# Nanobody changes at a helical face of an acyl carrier protein

An aspartate on a helix, approached by several binder side chains, marked one end of the site on this acyl carrier protein from Sphingomonadales. The binder was a nanobody (VHH). All structures and outcomes were computed rather than measured, so every statement about binding is a prediction.

Target sequence: MQPEAAKALIADHLAVGLDAVRDDACFASDLGADSLDMIELAMRFEEELDIAIDDNETEACETVRDALDLLTSKIVERKAA

Starting nanobody: QVQLVESGGGLVQAGGTLKLSCAASGSIADMNILAWYRQAPGKQRELVASIFSSGRIDYADSVKGRFTISKDNAENTLYLRMNSLKPEDTAVYYCKADRVVGIDAYDYWGQGTQVTVSS

Modelled complex:
């Protein structure tokens, strides 16, 4: 289970407080992330978790919850592979 | 160890409706993903629908608008309501539960229930 660790990584990368990284927070409107930030976040998660995240999957993440759900499914897929 | 048991399969005419149930021997509220898979003869097992602990629901394109996944945490049961059934939906349907702990995942599968849709 990595939600707190994932939120800490998001907060660190976007230079925001951990309290701002709520499940319902929008990356763009609430956390100030642009397209480059999202690509870089995906790359950091890929390296940390040894997973692959496609650009389409990154673009589909509007909120922190979307990202947490994506990471969960990637961990499940990696184990099954 | 969680055990999953599917029920509700059977033979139905095209256009018909079935409701599948998956009874769990333990809490489903703790599962990160609950899902229905199906496997038709000679094909690989495929995802039909999933529901995340967050409440997010995903469907395979082939079943969108016809199938509905739901769960009842109090009854520890996952459901799949299948409307407008087609012969192409004929398969063994499997219930799956996934629990993520840290970077590890644990899965539990049911035995499957046969769904046959006659033309």
């Amino acid at each position: 289970m990595q939600p707190e660790a994932a939120k800490a990584l998001i907060a660190d990368h976007l230079a925001v407080g951990l309290d701002a990284v709520r499940d319902d927070a929008c990356f763009a409107s609430d956390l100030g992330a642009d397209s480059l930030d999202m690509i870089e976040l995906a790359m950091r998660f890929e390296e940390e978790l040894d997973i692959a995240i496609d650009d389409n999957e990154t673009e589909a993440c509007e909120t922190v919850r979307d990202a947490l759900d994506l990471l969960t499914s990637k961990i499940v897929e990696r184990k099954a592979a | 160890q969680v055990q999953l048991v599917e029920s509700g399969g059977g033979l139905v005419q095209a256009g018909g409706t079935l409701k599948l149930s998956c009874a769990a021997s333990g809490s489903i509220a703790d599962m990160n993903i609950l899902a229905w898979y199906r496997q038709a003869p000679g094909k690989q097992r495929e995802l039909v629908a999933s529901i995340f602990s967050s409440g997010r629901i995903d469907y395979a394109d082939s079943v969108k608008g016809r199938f509905t996944i739901s769960k009842d945490n109090a009854e520890n049961t996952l459901y799949l309501r299948m409307n407008s059934l087609k012969p192409e939906d004929t398969a063994v349907y499997y219930c799956k539960a996934d629990r993520v702990v840290g970077i590890d995942a644990y899965d539990y599968w049911g035995q499957g229930t046969q769904v046959t849709v006659s033309s």

Numbering runs sequentially along each chain, without an antibody scheme. Initially, the binder's CDR1 loop rested on target T72, CDR2 met R65 and D69, and CDR3 reached I75, V76, R78, K79 and the N-terminal M1. Each step changed the binder and was compared with the template, the best design so far, which only an improvement replaced.

## Step 1: S54->G

S54->G left the binder's predicted hold on the target looser. In CDR2, serine had leaned against target R65 and hydrogen-bonded to D69. Glycine reached both through backbone hydrogen bonds, which apparently did not make up for the missing side chain. Binder A105 also lost touch with target I75.

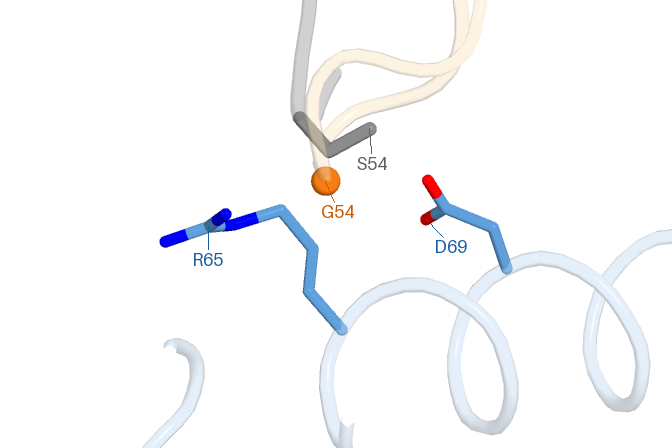
S54->G beside target R65 and D69, with the old side chain in gray, the new in orange and target residues in blue. The close-ups each come from a single predicted structure, whose polar contacts are dashed; the discussion ignores those that don't recur across predictions.

## Step 2: F52->K/V100->D

F52->K/V100->D was expected to weaken binding greatly. F52 in CDR2 had rested on target D69, and V100 in CDR3 on I75, but the variant could not be placed reliably. Putting charges at two nonpolar positions was plausibly costly, though either change could have been responsible.

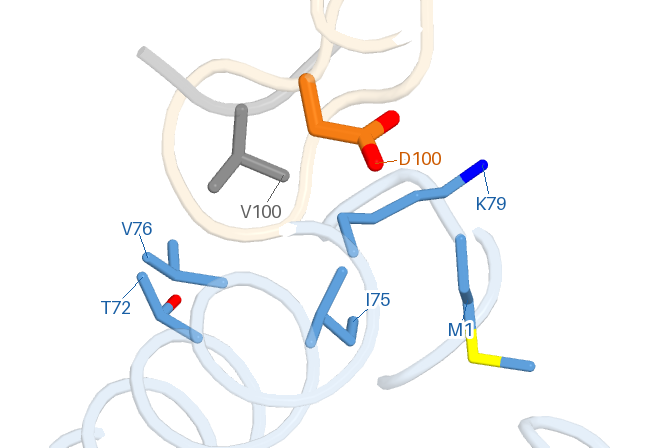
V100->D with target M1, T72, I75, V76 and K79.

## Step 3: R56->S/I103->S

The modelled interaction between the target and the R56->S/I103->S variant was essentially unaffected. In CDR2, S56 hydrogen-bonded to target D69, against which arginine had lain. In CDR3, S103 kept the hydrogen bond to R78, which needed only backbone atoms. Neither large side chain seemed essential, and the template was retained.

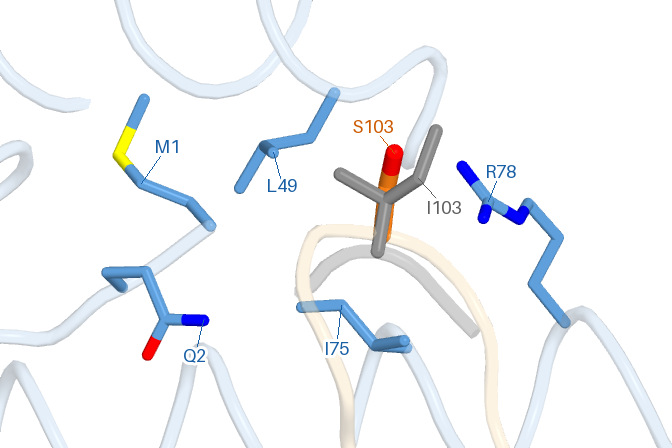
I103->S with target M1, Q2, L49, I75 and R78.

## Step 4: V100->I/G102->A

V100->I/G102->A left the computed grip far looser, with no dependable binding position. V100 had touched target I75, while G102 had paired backbone to backbone with M1. Each change added a single carbon, suggesting that this part of CDR3 had little spare room or needed glycine's flexibility.

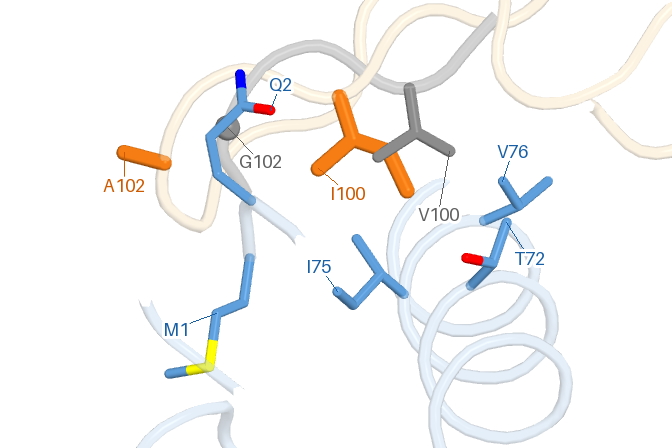
V100->I/G102->A with target M1, Q2, T72, I75 and V76.

## Step 5: F52->I/V100->I

F52->I/V100->I was expected to weaken binding sharply. The earlier contacts with target D69 and I75 gave way to an uncertain arrangement. Both positions stayed hydrophobic, so shape probably mattered. Isoleucine at 100 was shared with step 4, making it a suspect, although it was not tested alone.

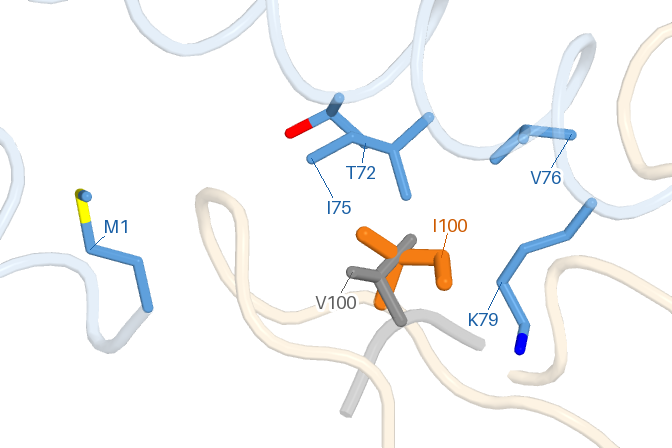
V100->I with target M1, T72, I75, V76 and K79.

## Step 6: D98->F

The predicted interaction with the D98->F variant suffered badly, and no credible complex emerged. D98 in CDR3 had lain against target V76. A nonpolar ring might seem a better partner for valine, but it may have been too bulky, or the aspartate may have supported the loop's shape.

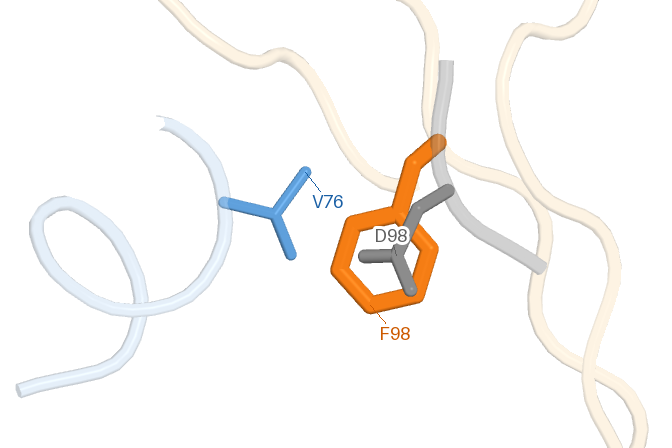
D98->F beside target V76.

## Step 7: F52->R

F52->R loosened the predicted hold. Arginine still lay against target D69 and added hydrogen bonds to its backbone and to S73, but formed no salt bridge. These polar contacts were apparently worth less than a flat, rigid ring against the helix.

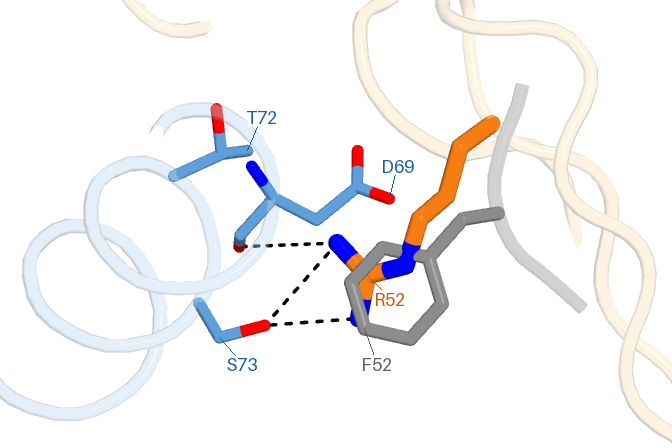
F52->R with target D69, T72 and S73.

## Step 8: F52->W

F52->W was expected to leave binding about as it was. Tryptophan extended the contact from target D69 to T72 and S73. The position seemed to accommodate either aromatic ring, with no benefit from the extra area, and the template kept F52.

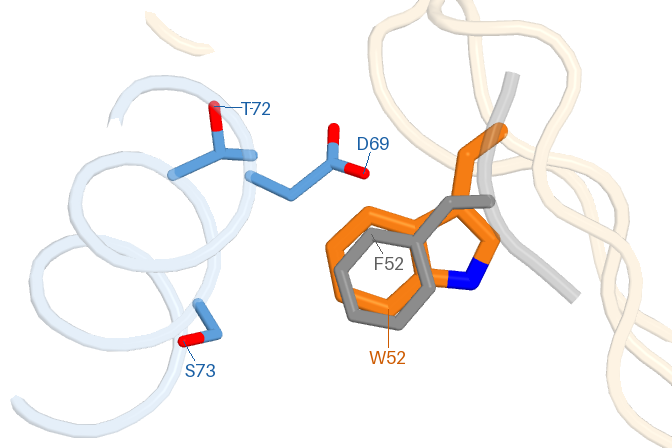
F52->W with target D69, T72 and S73.

## Step 9: I103->Q/D107->F

The modelled interaction with the I103->Q/D107->F variant benefited, and it became the template. Where isoleucine had offered a backbone hydrogen bond to target R78, glutamine bonded to the E48 backbone and touched L49. D107 had lacked a steady partner, whereas F107 covered target V76, K79 and A80, a largely nonpolar surface suited to a ring. Binder D104 gained a salt bridge with K79, while A105 lost I75. The credit could not be divided between the two CDR3 changes.

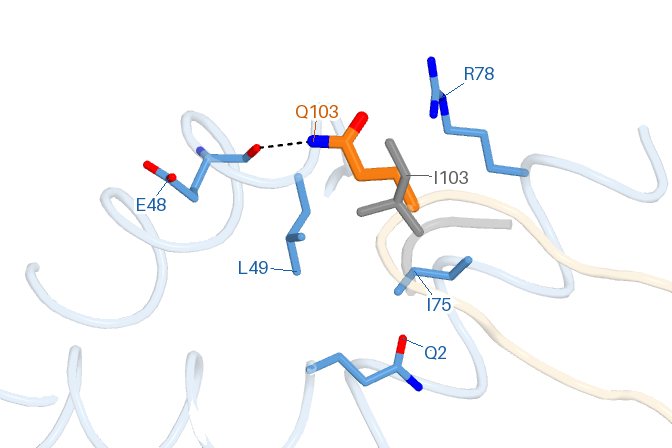
I103->Q with target Q2, E48, L49, I75 and R78.

## Step 10: S54->F

S54->F made the predicted hold far tighter and was carried forward. Serine had reached only target R65 and D69. Phenylalanine spread across these and P3, D23 and L68, with a backbone hydrogen bond to D69. The ring probably filled a hollow lined by proline, leucine and the aliphatic stem of arginine. Binder I33 also gained contact with target V76, F52 with S73, and the G55 backbone with D69.

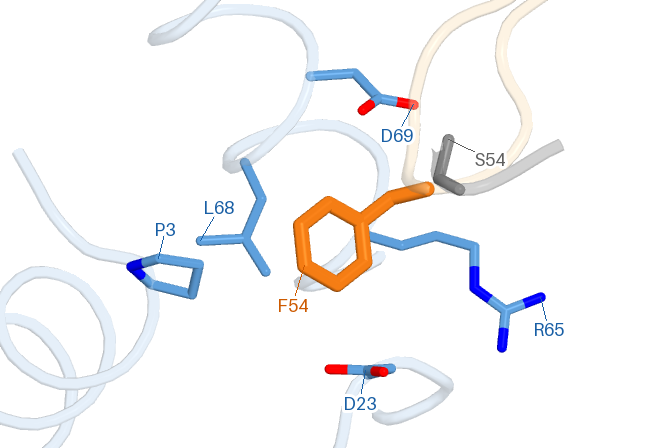
S54->F with target P3, D23, R65, L68 and D69.

## Step 11: Q103->I/F107->D

Q103->I/F107->D, which reversed step 9, was expected to weaken binding. Isoleucine touched target L49 and bonded through its backbone to R78, but lost the E48 hydrogen bond. D107 formed a salt bridge with K79 as binder D104 lost its own, and the ring over V76 and A80 was gone. The Q103/F107 pair thus remained useful alongside F54.

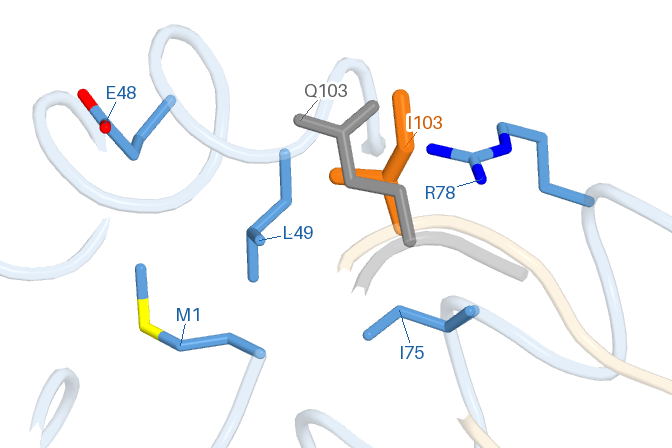
Q103->I with target M1, E48, L49, I75 and R78.

## Step 12: V100->F/F107->D

The computed interaction with the V100->F/F107->D variant suffered severely, leaving no trustworthy placement. V100 had met target I75, and F107 had covered V76, K79 and A80. Because D107 had still allowed a defined complex in step 11, crowding by the ring at 100 was the likelier cause.

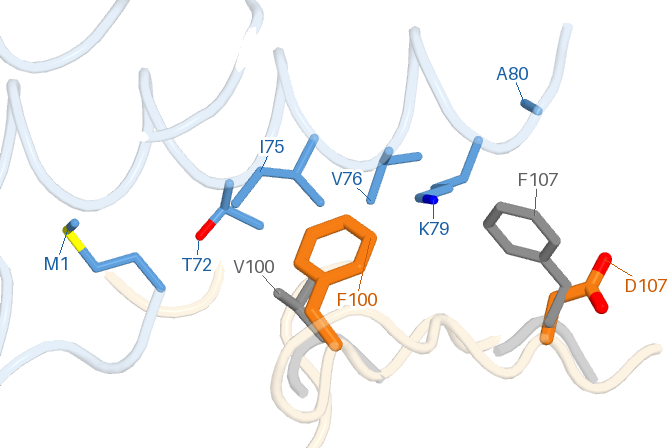
V100->F/F107->D laid onto the earlier design's pose, with target M1, T72, I75, V76, K79 and A80.

## Step 13: G55->L

G55->L left the predicted hold much looser. The backbone hydrogen bond to target D69 persisted, so the contacts did not explain the loss. This CDR2 position may need a backbone conformation that glycine adopts more easily than leucine.

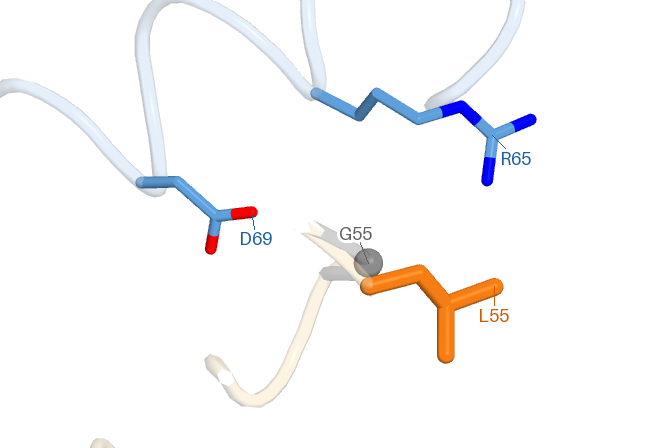
G55->L with target R65 and D69.

## Step 14: V100->A/F107->Y

V100->A/F107->Y was expected to weaken binding greatly, and its position on the target was unresolved. Alanine offered less surface to target I75, while tyrosine added a hydroxyl to the ring that had covered V76, K79 and A80. Either could have hurt, but larger, smaller and charged replacements for V100 had now all accompanied large losses.

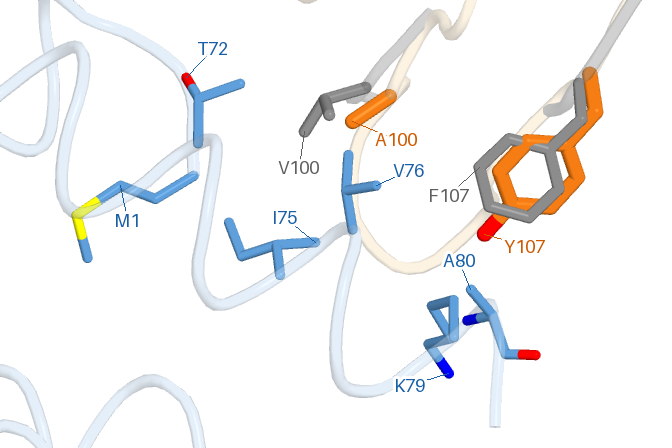
V100->A/F107->Y laid onto the earlier design's pose, with target M1, T72, I75, V76, K79 and A80.

## Step 15: D104->V

The modelled interaction with the D104->V variant suffered heavily. Aspartate in CDR3 had formed a salt bridge with target K79, which valine only grazed. Losing the charge pair was the simplest explanation.

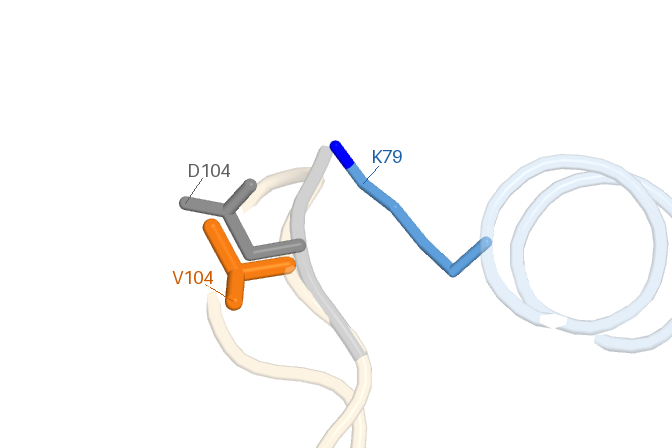
D104->V beside target K79.

## Step 16: D104->I

D104->I made the predicted hold far looser, and the binder could no longer be positioned with confidence. Like valine, isoleucine could not replace the salt bridge to target K79. Extra nonpolar bulk seemed no substitute for the charge, although the branching of both residues might also have strained the loop.

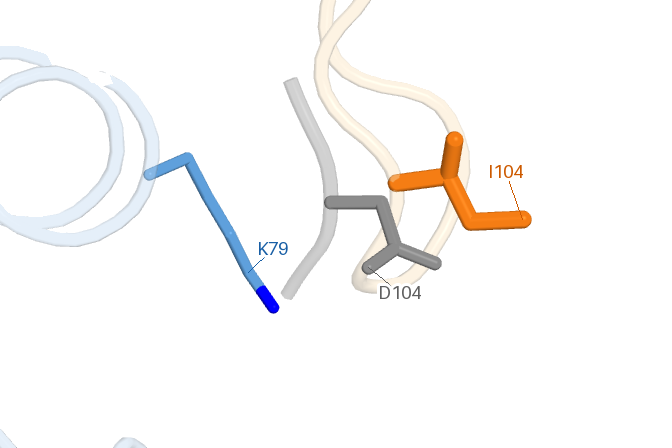
D104->I laid onto the earlier design's pose, beside target K79.

## Step 17: S53->R

S53->R was expected to improve binding and entered the template. In CDR2, serine had only brushed target D69, and arginine made similarly faint contact with D69 and P3, which explained little. Binder F52 gained contact with target T72, and D104 now lay against K79, so the benefit may have been indirect. Longer-range attraction to the acidic target was also possible.

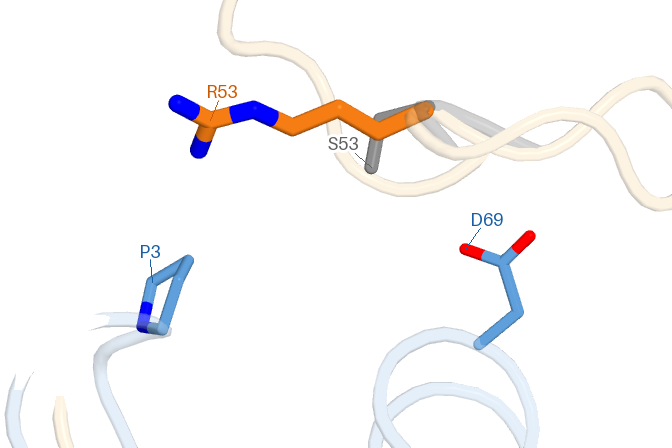
S53->R with target P3 and D69.

## Step 18: F54->I/Q103->I

The predicted interaction with the F54->I/Q103->I variant suffered greatly, and no convincing complex was found. F54 had spanned target P3, D23, R65, L68 and D69, while Q103 had engaged E48, L49 and R78. Earlier designs had tolerated I103, which pointed to a poor fit of branched isoleucine at 54, without isolating it.

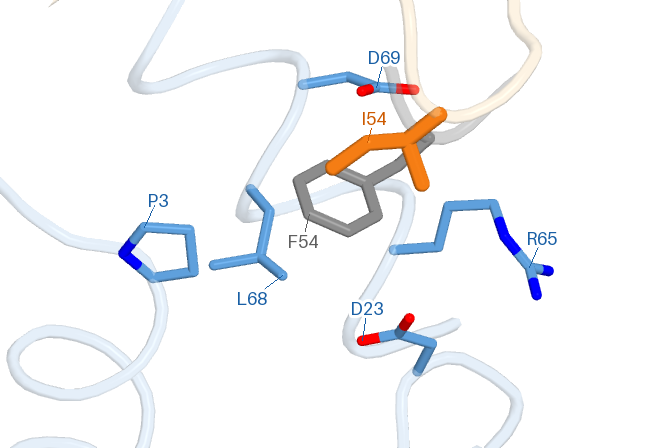
F54->I with target P3, D23, R65, L68 and D69.

## The final design and what the target favored

The best design came from step 17 and carried S53->R/S54->F/I103->Q/D107->F. Its interface was modelled with confidence, and its predicted binding was far better than that of the starting nanobody.

Final nanobody: QVQLVESGGGLVQAGGTLKLSCAASGSIADMNILAWYRQAPGKQRELVASIFRFGRIDYADSVKGRFTISKDNAENTLYLRMNSLKPEDTAVYYCKADRVVGQDAYFYWGQGTQVTVSS

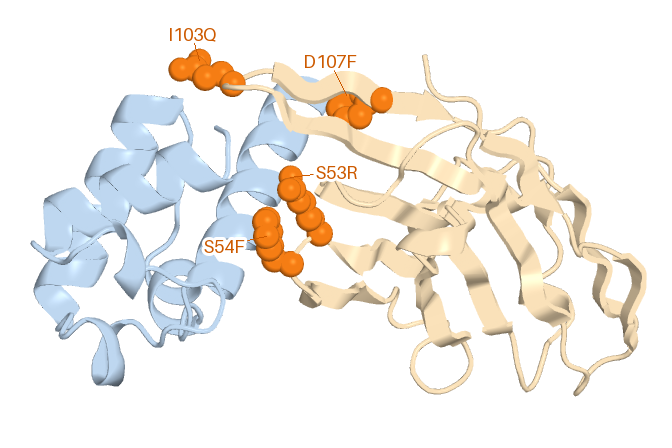
The whole final complex, with the target in pale blue, the binder in pale orange and side chains that differ from the start as orange spheres.

Around target D69, the predictions favored aromatic rings in CDR2: phenylalanine at 54, reaching P3 and L68, and phenylalanine or tryptophan at 52, along the helix toward T72 and S73. Glycine was preferred at 55, and arginine helped at 53 for less clear reasons. In CDR1, N32 and I33 lay against target T72 but were never varied.

In CDR3, the predictions favored aspartate at 104 opposite target K79, and the pairing of glutamine at 103, bonded to the E48 backbone, with phenylalanine at 107 over V76 and A80. V100 against target I75 and G102 against M1 appeared best left alone, although both were only changed in combination. The predictions argued against arginine at 52, glycine at 54, leucine at 55, a bulky ring at 98, and branched nonpolar residues in place of D104.